# Fitting a helical minibinder to a DUF3037 protein

How can one small protein cover hydrophobic side chains while also satisfying the charges and backbone groups beside them? This site on a bacterial DUF3037 domain-containing protein presents all three, spread over helices and loops, and any polar group that gives up water needs a new partner.

Target sequence: MPDRFLYDYAIIRVVPKVEREEFINVGAIVSCAAKKFLEARIEIDEQRLMAIDSTLDLEMIRNHLAVIPIICAGGKESGAIGQLPHRERFHWLVAPRSTIVQTSRVHTGFCQSLPGAIEHLLDTMVRSSSRC

Starting binder, 91 residues: SERDRRVARRLRRLHREAERLADRYLREGRIELESRRELRRALNRFWYVMQQASVEYRNDLDFLREMQRKFQELSRKMDEIVRRYREQARQ

Predicted starting complex, target first:
Amino acid sequence: MPDRFLYDYAIIRVVPKVEREEFINVGAIVSCAAKKFLEARIEIDEQRLMAIDSTLDLEMIRNHLAVIPIICAGGKESGAIGQLPHRERFHWLVAPRSTIVQTSRVHTGFCQSLPGAIEHLLDTMVRSSSRC
Amino acid sequence: SERDRRVARRLRRLHREAERLADRYLREGRIELESRRELRRALNRFWYVMQQASVEYRNDLDFLREMQRKFQELSRKMDEIVRRYREQARQ
């Protein structure tokens, strides 16, 4: 039988103005501690961001987002937080925040491929697609 | 090191500035839109510097964990301020 993995995930969001309850999804984080898998993928549609709020500082947003995969990967070159155990790194990344870069609540899922789960989340939650 | 001490001073200052705004706005009877935006900008500056430090600096995990806890407390205060604003708008 194919193995199935239980994983946790969160969607990464840009929230230009929190009072408006508007956001654009820009990535996903997937965590499966049993398989030592913690990865994030960032995909920014800058046209959509600027359409929601033309005053956004895209460079700051890019720099903020770029840290996430580094902390996910961990290791000596990822700084003090990146050297934490898997679950502490994940909890750091998904902690509730009222800032311009946030995550969704943490959700769970099952998959046969953890990289495949990230790709599926990107396809369904992040990428603009034709809905036929 | 002197660089690490400068970062620590900056983070503590950013934390105090955001906390002062949050506590002031929680004491006020009416929440204005610009008050929330001012606090949001202070939180964004604090978080941005903390996140850059978490990747660039290696020596003081306990300090960064302390700053993370302080940031989470401020985020909860901001959430309460947003909640009060929305409640005001319904009335």

Every structure and binding outcome described here comes from computation rather than measurement. Each mutant is compared with the parent sequence, meaning the best design so far, and all substitutions are in the binder.

## The end of helix 3 and the body of helix 2

Q: What does p.Arg86Lys do at the end of helix 3?

A: It is predicted to be tolerated, and the parent sequence stays. Lysine keeps the salt bridge to target Glu21 but loses arginine's packing there and its hydrogen bond to the backbone of target Val18. The positive charge may be the feature that matters.

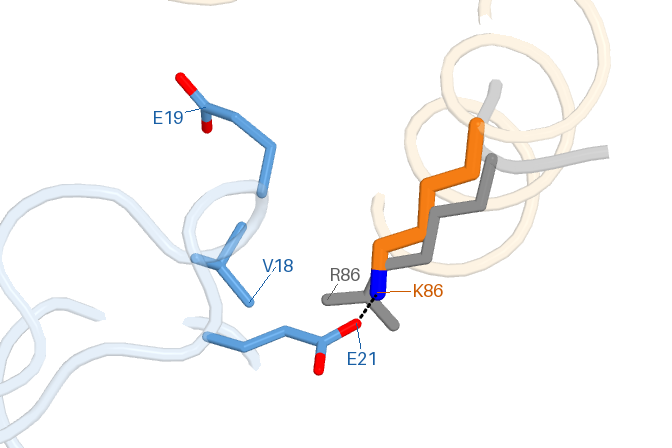
Close-up of p.Arg86Lys, with the old side chain gray, the new one orange, and target Val18, Glu19 and Glu21 blue. Only one of the repeated predictions is pictured each time, with dashes for its possible hydrogen bonds; some don't hold up in repeat predictions, and the text doesn't count them.

Q: How does p.Trp47Asp + p.Tyr57Phe fare?

A: This mutant is predicted to boost binding greatly and becomes the parent sequence. In helix 2, binder Trp47 lies against target His64, Trp92, Arg97 and Thr99. Aspartate gives up Trp92 but forms a salt bridge with Arg97 and a hydrogen bond to Thr99, while binder Leu64 now reaches Trp92. At loop position 57, either ring leaves the same backbone hydrogen bond to target Ala80. Charge pairing is a plausible explanation, although neither substitution is tested alone.

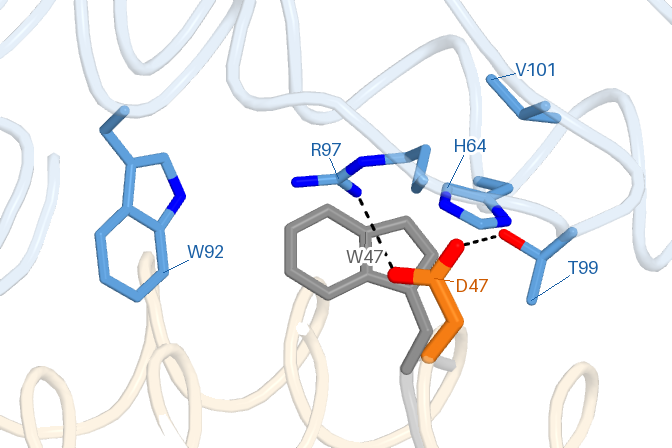
Close-up of p.Trp47Asp with target His64, Trp92, Arg97 and Thr99.

Q: What follows from p.Ser54Ala, near the end of helix 2?

A: It is predicted to be advantageous and is carried forward. Like serine, alanine rests against target Ile81 and Trp92, and its backbone now hydrogen-bonds to that of Ile81. Binder Gln51 also gains packing and a hydrogen bond with Trp92. Removing a hydroxyl without adding bulk probably suits these hydrophobic surroundings.

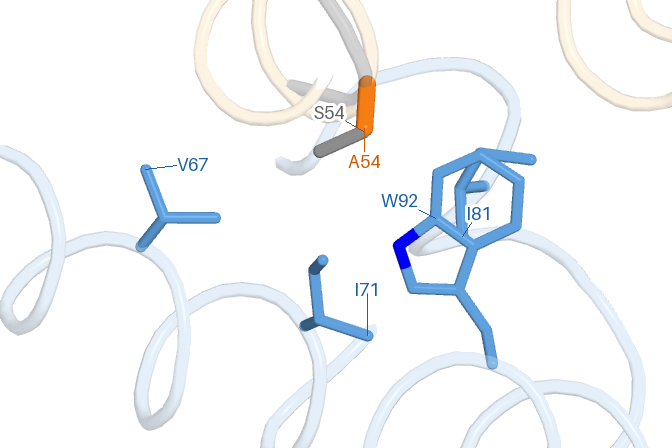
Close-up of p.Ser54Ala with target Val67, Ile71, Ile81 and Trp92.

## Along helix 3

Q: What is the effect of p.Gln68Tyr + p.Asp79His?

A: The pair is predicted to diminish binding and is dropped. Tyrosine keeps glutamine's contact with target Trp92 and adds target Ala95, but histidine only grazes target Ser98, to which aspartate makes a hydrogen bond. Binder Ser75 also loses its packing against target Arg97. These losses may outweigh the gain, though either substitution could be responsible.

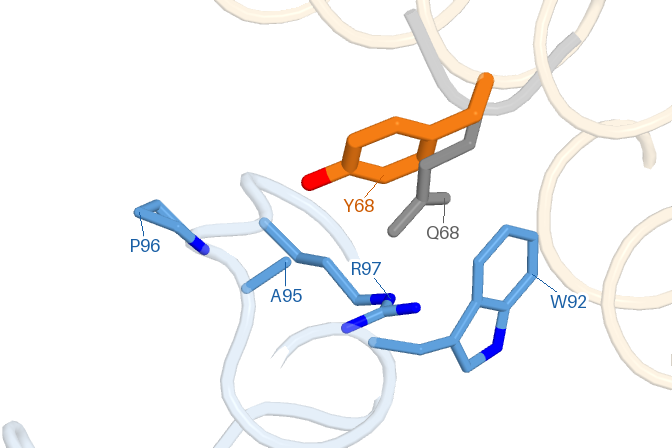
Close-up of p.Gln68Tyr with target Trp92, Ala95, Pro96 and Arg97.

Q: Does p.Val82Met make a difference?

A: Predicted binding is about the same, so valine stays. The longer methionine touches target Val18 as well as Glu19. The salt bridge to Glu19 from binder Arg40 gives way to one from binder Arg37, suggesting a rearrangement with little net gain.

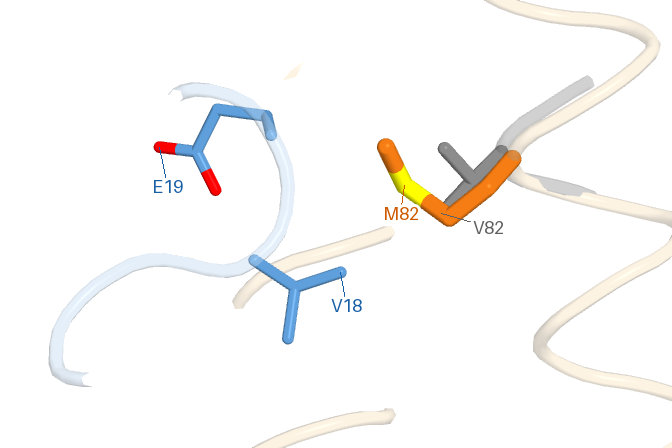
Close-up of p.Val82Met with target Val18 and Glu19.

Q: What happens with p.Gln68Phe + p.Phe71Tyr?

A: This mutant is predicted to be damaging and is set aside. Binder Phe68 extends beyond target Trp92 to Ala95 and Arg97, and binder Tyr71 adds hydrogen bonds to target Thr99 and the Ser98 backbone. However, binder Met50 loses its packing against Trp92, and binder Ser75 against Arg97. The larger side chains may unsettle their neighbours, but their effects cannot be separated.

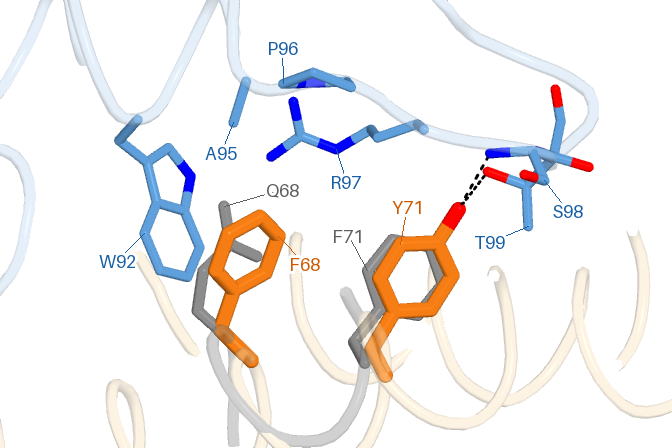
Close-up of p.Gln68Phe + p.Phe71Tyr with target Trp92, Ala95, Arg97, Ser98 and Thr99.

Q: How does the interface respond to p.Arg65Tyr?

A: The substitution is predicted to be tolerated, leaving the parent sequence in place. Arginine's salt bridge to target Glu88 is exchanged for tyrosine's packing against target Trp92. The two interactions appear to be of similar value here.

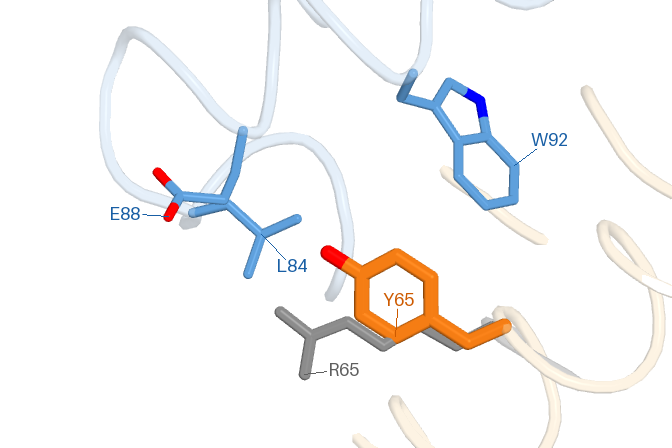
Close-up of p.Arg65Tyr with target Leu84, Glu88 and Trp92.

## Along helix 2

Q: What does p.Arg36Val do early in helix 2?

A: It is predicted to boost binding and joins the parent sequence. Arginine forms a salt bridge with target Glu19, whereas valine only brushes that residue and target Val18. Binder Arg37 now pairs with Glu19 and binder Leu33 lies against it, while binder Arg40 loses its own bridge there. Thinning a crowded cluster of arginines may let the remaining side chains settle more favorably.

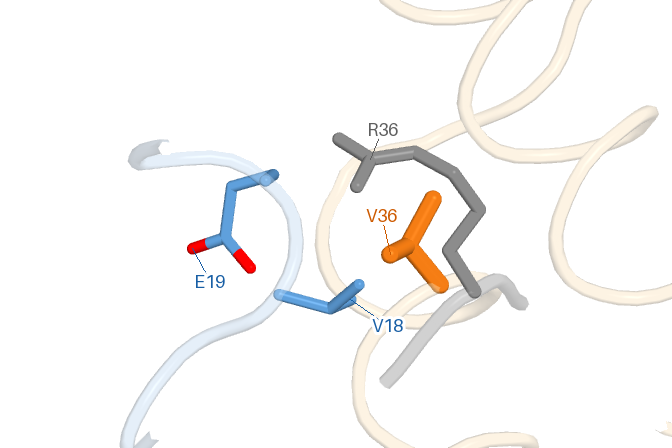
Close-up of p.Arg36Val with target Val18 and Glu19.

Q: How does p.Leu33Asn + p.Tyr48Leu compare?

A: The pair is predicted to be neutral and is not kept. Asparagine replaces packing against target Glu19 with a hydrogen bond. Binder Leu48 retains tyrosine's contacts with target Asn63 and His64 but not Met60, which binder Asn44 picks up. The exchanges seem to balance.

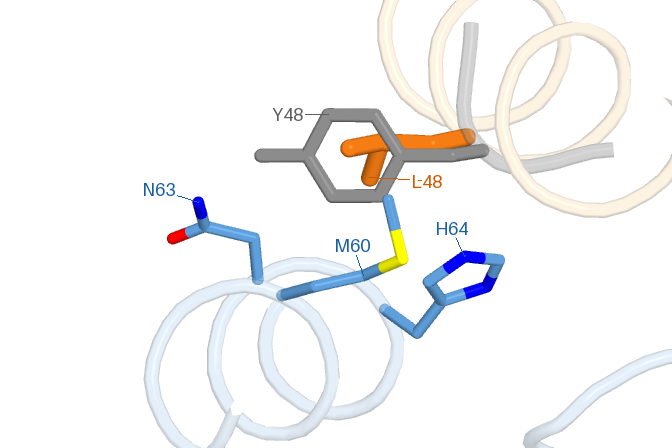
Close-up of p.Tyr48Leu with target Met60, Asn63 and His64.

Q: What comes of p.Val55Pro at the end of this helix?

A: Proline is predicted to be damaging, so valine remains. Valine covers target Val67, Ile70 and Ile71, while proline leaves that patch for target Ser78. The backbone hydrogen bond between binder Ala54 and target Ile81 also disappears. Lost hydrophobic contact and proline's constrained backbone are both likely causes.

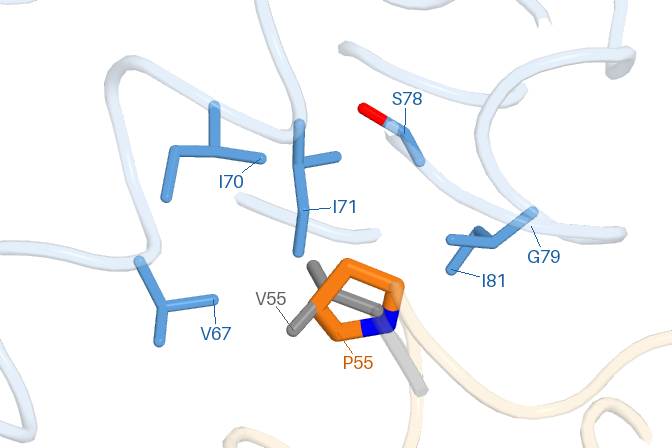
Close-up of p.Val55Pro with target Val67, Ile70, Ile71 and Ser78.

Q: What is the result of p.Tyr48Lys + p.Gln68Arg?

A: Together they are predicted to diminish binding, and neither is retained. Lysine finds no lasting partner where tyrosine covers target Met60, Asn63 and His64. In helix 3, arginine stays against target Trp92 and adds a hydrogen bond to the backbone of target His91, but binder Gln51 loses its hold on Trp92. Either loss could account for the result.

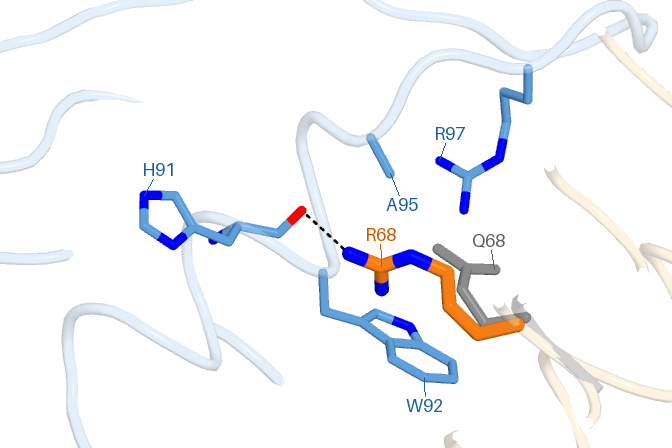
Close-up of p.Gln68Arg with target His91, Trp92, Ala95 and Arg97.

Q: How does p.Ala54Trp fare?

A: The substitution is predicted to be damaging, and alanine stays. Tryptophan keeps the contacts with target Ile81 and Trp92 and adds target Ala80. Around it, binder Met50 loses packing against Trp92, binder Gln51 loses its hydrogen bond to that ring, and binder Val55 parts from target Ile70. The bulky indole probably makes room for itself at its neighbours' expense.

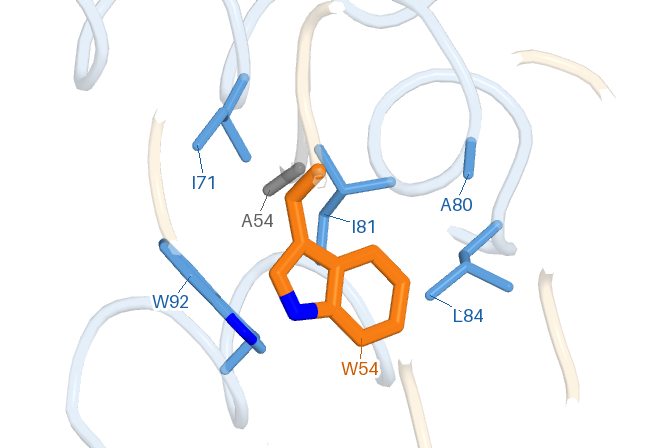
Close-up of p.Ala54Trp with target Ala80, Ile81, Leu84 and Trp92.

## The connecting loop and its flanking helices

Q: Does p.Asn59Val matter in the loop between helices 2 and 3?

A: It is predicted to be tolerated and is not adopted. Both side chains make only glancing contact with target Ala80. Binder Ala54 gains a backbone hydrogen bond to Ala80 as binder Phe57 loses its own, apparently an even trade.

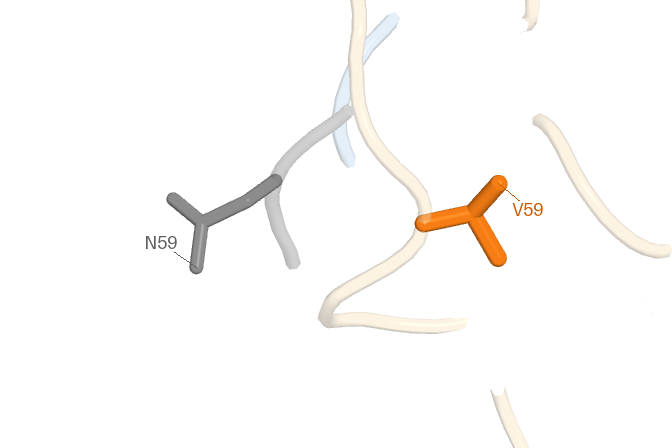
Close-up of p.Asn59Val, with the old binder laid onto the new pose and no target residue near enough to draw.

Q: And p.Asn59Ser at the same position?

A: Predicted binding is essentially unchanged, and asparagine remains. Serine likewise only skims target Ala80, and no other contacts shift. This side chain seems too peripheral for its polarity to matter much.

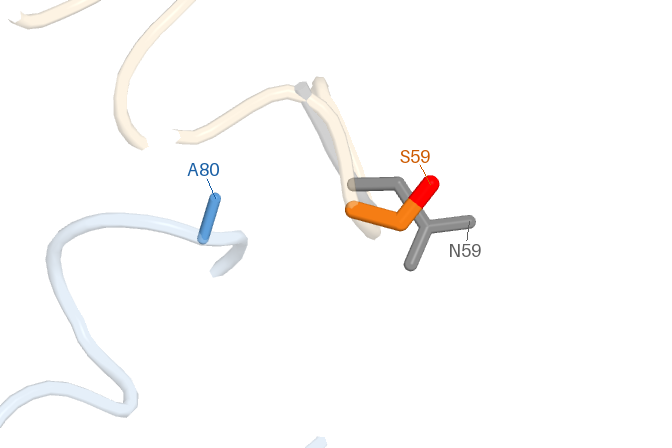
Close-up of p.Asn59Ser with target Ala80.

Q: What happens with p.Asp60Leu + p.Phe71Leu?

A: This mutant is predicted to be advantageous and becomes the parent sequence. In the loop, binder Asp60 has no persistent target contact, and leucine just reaches target Ala80. In helix 3, binder Leu71 keeps phenylalanine's contact with target Arg97 but not Thr99. Binder Ala54 gains a backbone hydrogen bond to Ala80, binder Leu61 settles against Ala80, and binder Arg40 meets target Ile100. The benefit may be indirect, since the substituted residues' own contacts do not explain it, and neither is tested alone.

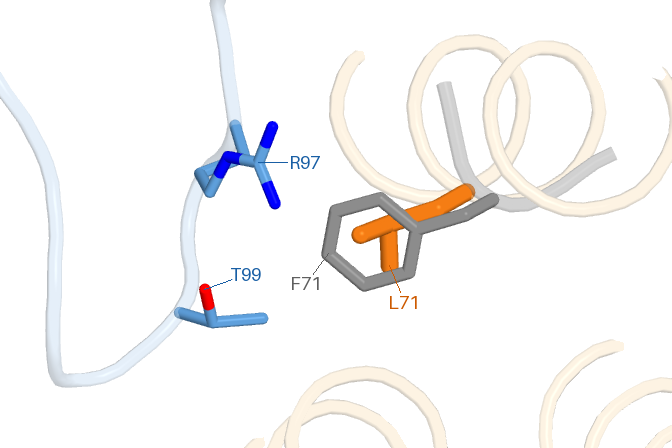
Close-up of p.Phe71Leu with target Arg97 and Thr99.

Q: What does p.Leu61Gln + p.Arg65Met do at the start of helix 3?

A: The pair is predicted to be tolerated, with no change of parent sequence. Glutamine preserves leucine's packing against target Ala80 and Leu84 and adds a hydrogen bond to the Ala80 backbone. Methionine trades the salt bridge to target Glu88 for contact with target Ile81 and Trp92, again suggesting that packing can stand in for that bridge.

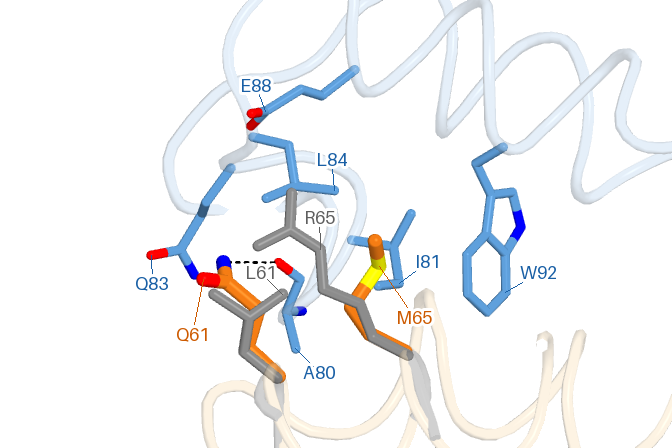
Close-up of p.Leu61Gln + p.Arg65Met with target Ala80, Ile81, Leu84, Glu88 and Trp92.

Q: How does p.Tyr48Ile + p.Ala54Gly compare, back in helix 2?

A: It is predicted to be neutral and is not carried forward. Of tyrosine's partners, isoleucine keeps only target His64. Glycine loses alanine's packing but preserves the backbone hydrogen bonds to target Ala80 and Ile81. A hydrogen bond from binder Asp47 to His64 and contact between binder Gln51 and target Val67 may compensate.

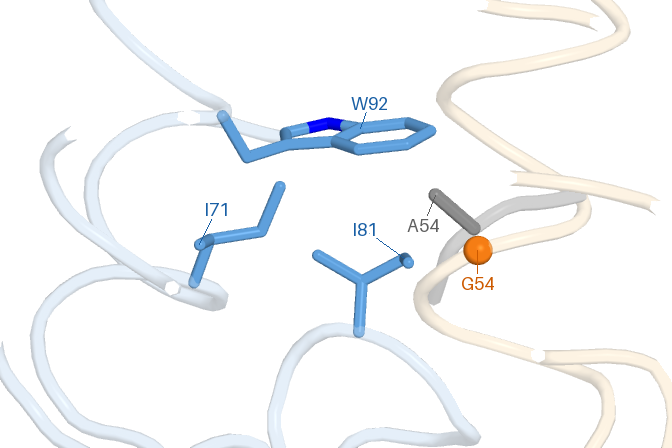
Close-up of p.Ala54Gly with target Ile71, Ile81 and Trp92.

Q: What is the effect of p.Val55Ile?

A: Isoleucine is predicted to be tolerated, and the parent sequence keeps valine. Both cover target Val67, Ile70 and Ile71, and an added backbone hydrogen bond to target Gly79 brings no clear benefit. Either branched hydrophobic side chain appears to serve this patch.

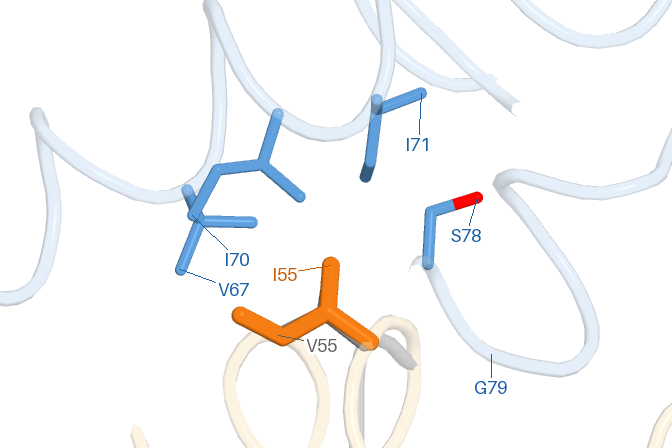
Close-up of p.Val55Ile with target Val67, Ile70, Ile71 and Gly79.

## The whole interface

The best design overall carries p.Arg36Val + p.Trp47Asp + p.Ser54Ala + p.Tyr57Phe + p.Asp60Leu + p.Phe71Leu. It is predicted to bind far better than the starting binder, and its interface is modelled with confidence.

Its sequence: SERDRRVARRLRRLHREAERLADRYLREGRIELESVRELRRALNRFDYVMQQAAVEFRNLLDFLREMQRKLQELSRKMDEIVRRYREQARQ

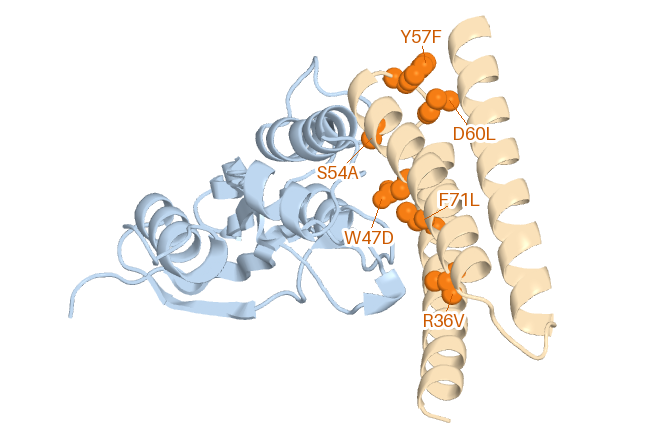
The whole final complex, with the target pale blue, the binder pale orange and the side chains that differ from the start as orange spheres.

In helix 2, the predictions favor aspartate at binder position 47, facing target Arg97 and Thr99, although its large gain comes jointly with binder Phe57. Position 54 does best with a small side chain lacking a hydroxyl, beside target Ile81 and Trp92. Position 55 suits valine or isoleucine against target Val67, Ile70 and Ile71. Valine is preferred to arginine at 36, leaving binder Arg37 to pair with target Glu19, and position 48 accepts several hydrophobic side chains.

In the loop and helix 3, leucines at binder positions 60 and 71 are favored as a pair, while 59, 61, 65, 82 and 86 tolerate the alternatives tried. Binder Arg40, Asn44 and Ser75 hydrogen-bond to the target's loop backbone, and binder Met50 and Gln51 engage target Trp92, though no mutant tests these residues directly.

The predictions argue against tryptophan at binder position 54 and proline at 55. They also suggest caution in replacing binder Gln68 with an aromatic residue or arginine, although the accompanying His79, Tyr71 or Lys48 could be to blame. Against this target, a new contact is best judged together with what the neighbouring residues gain or lose.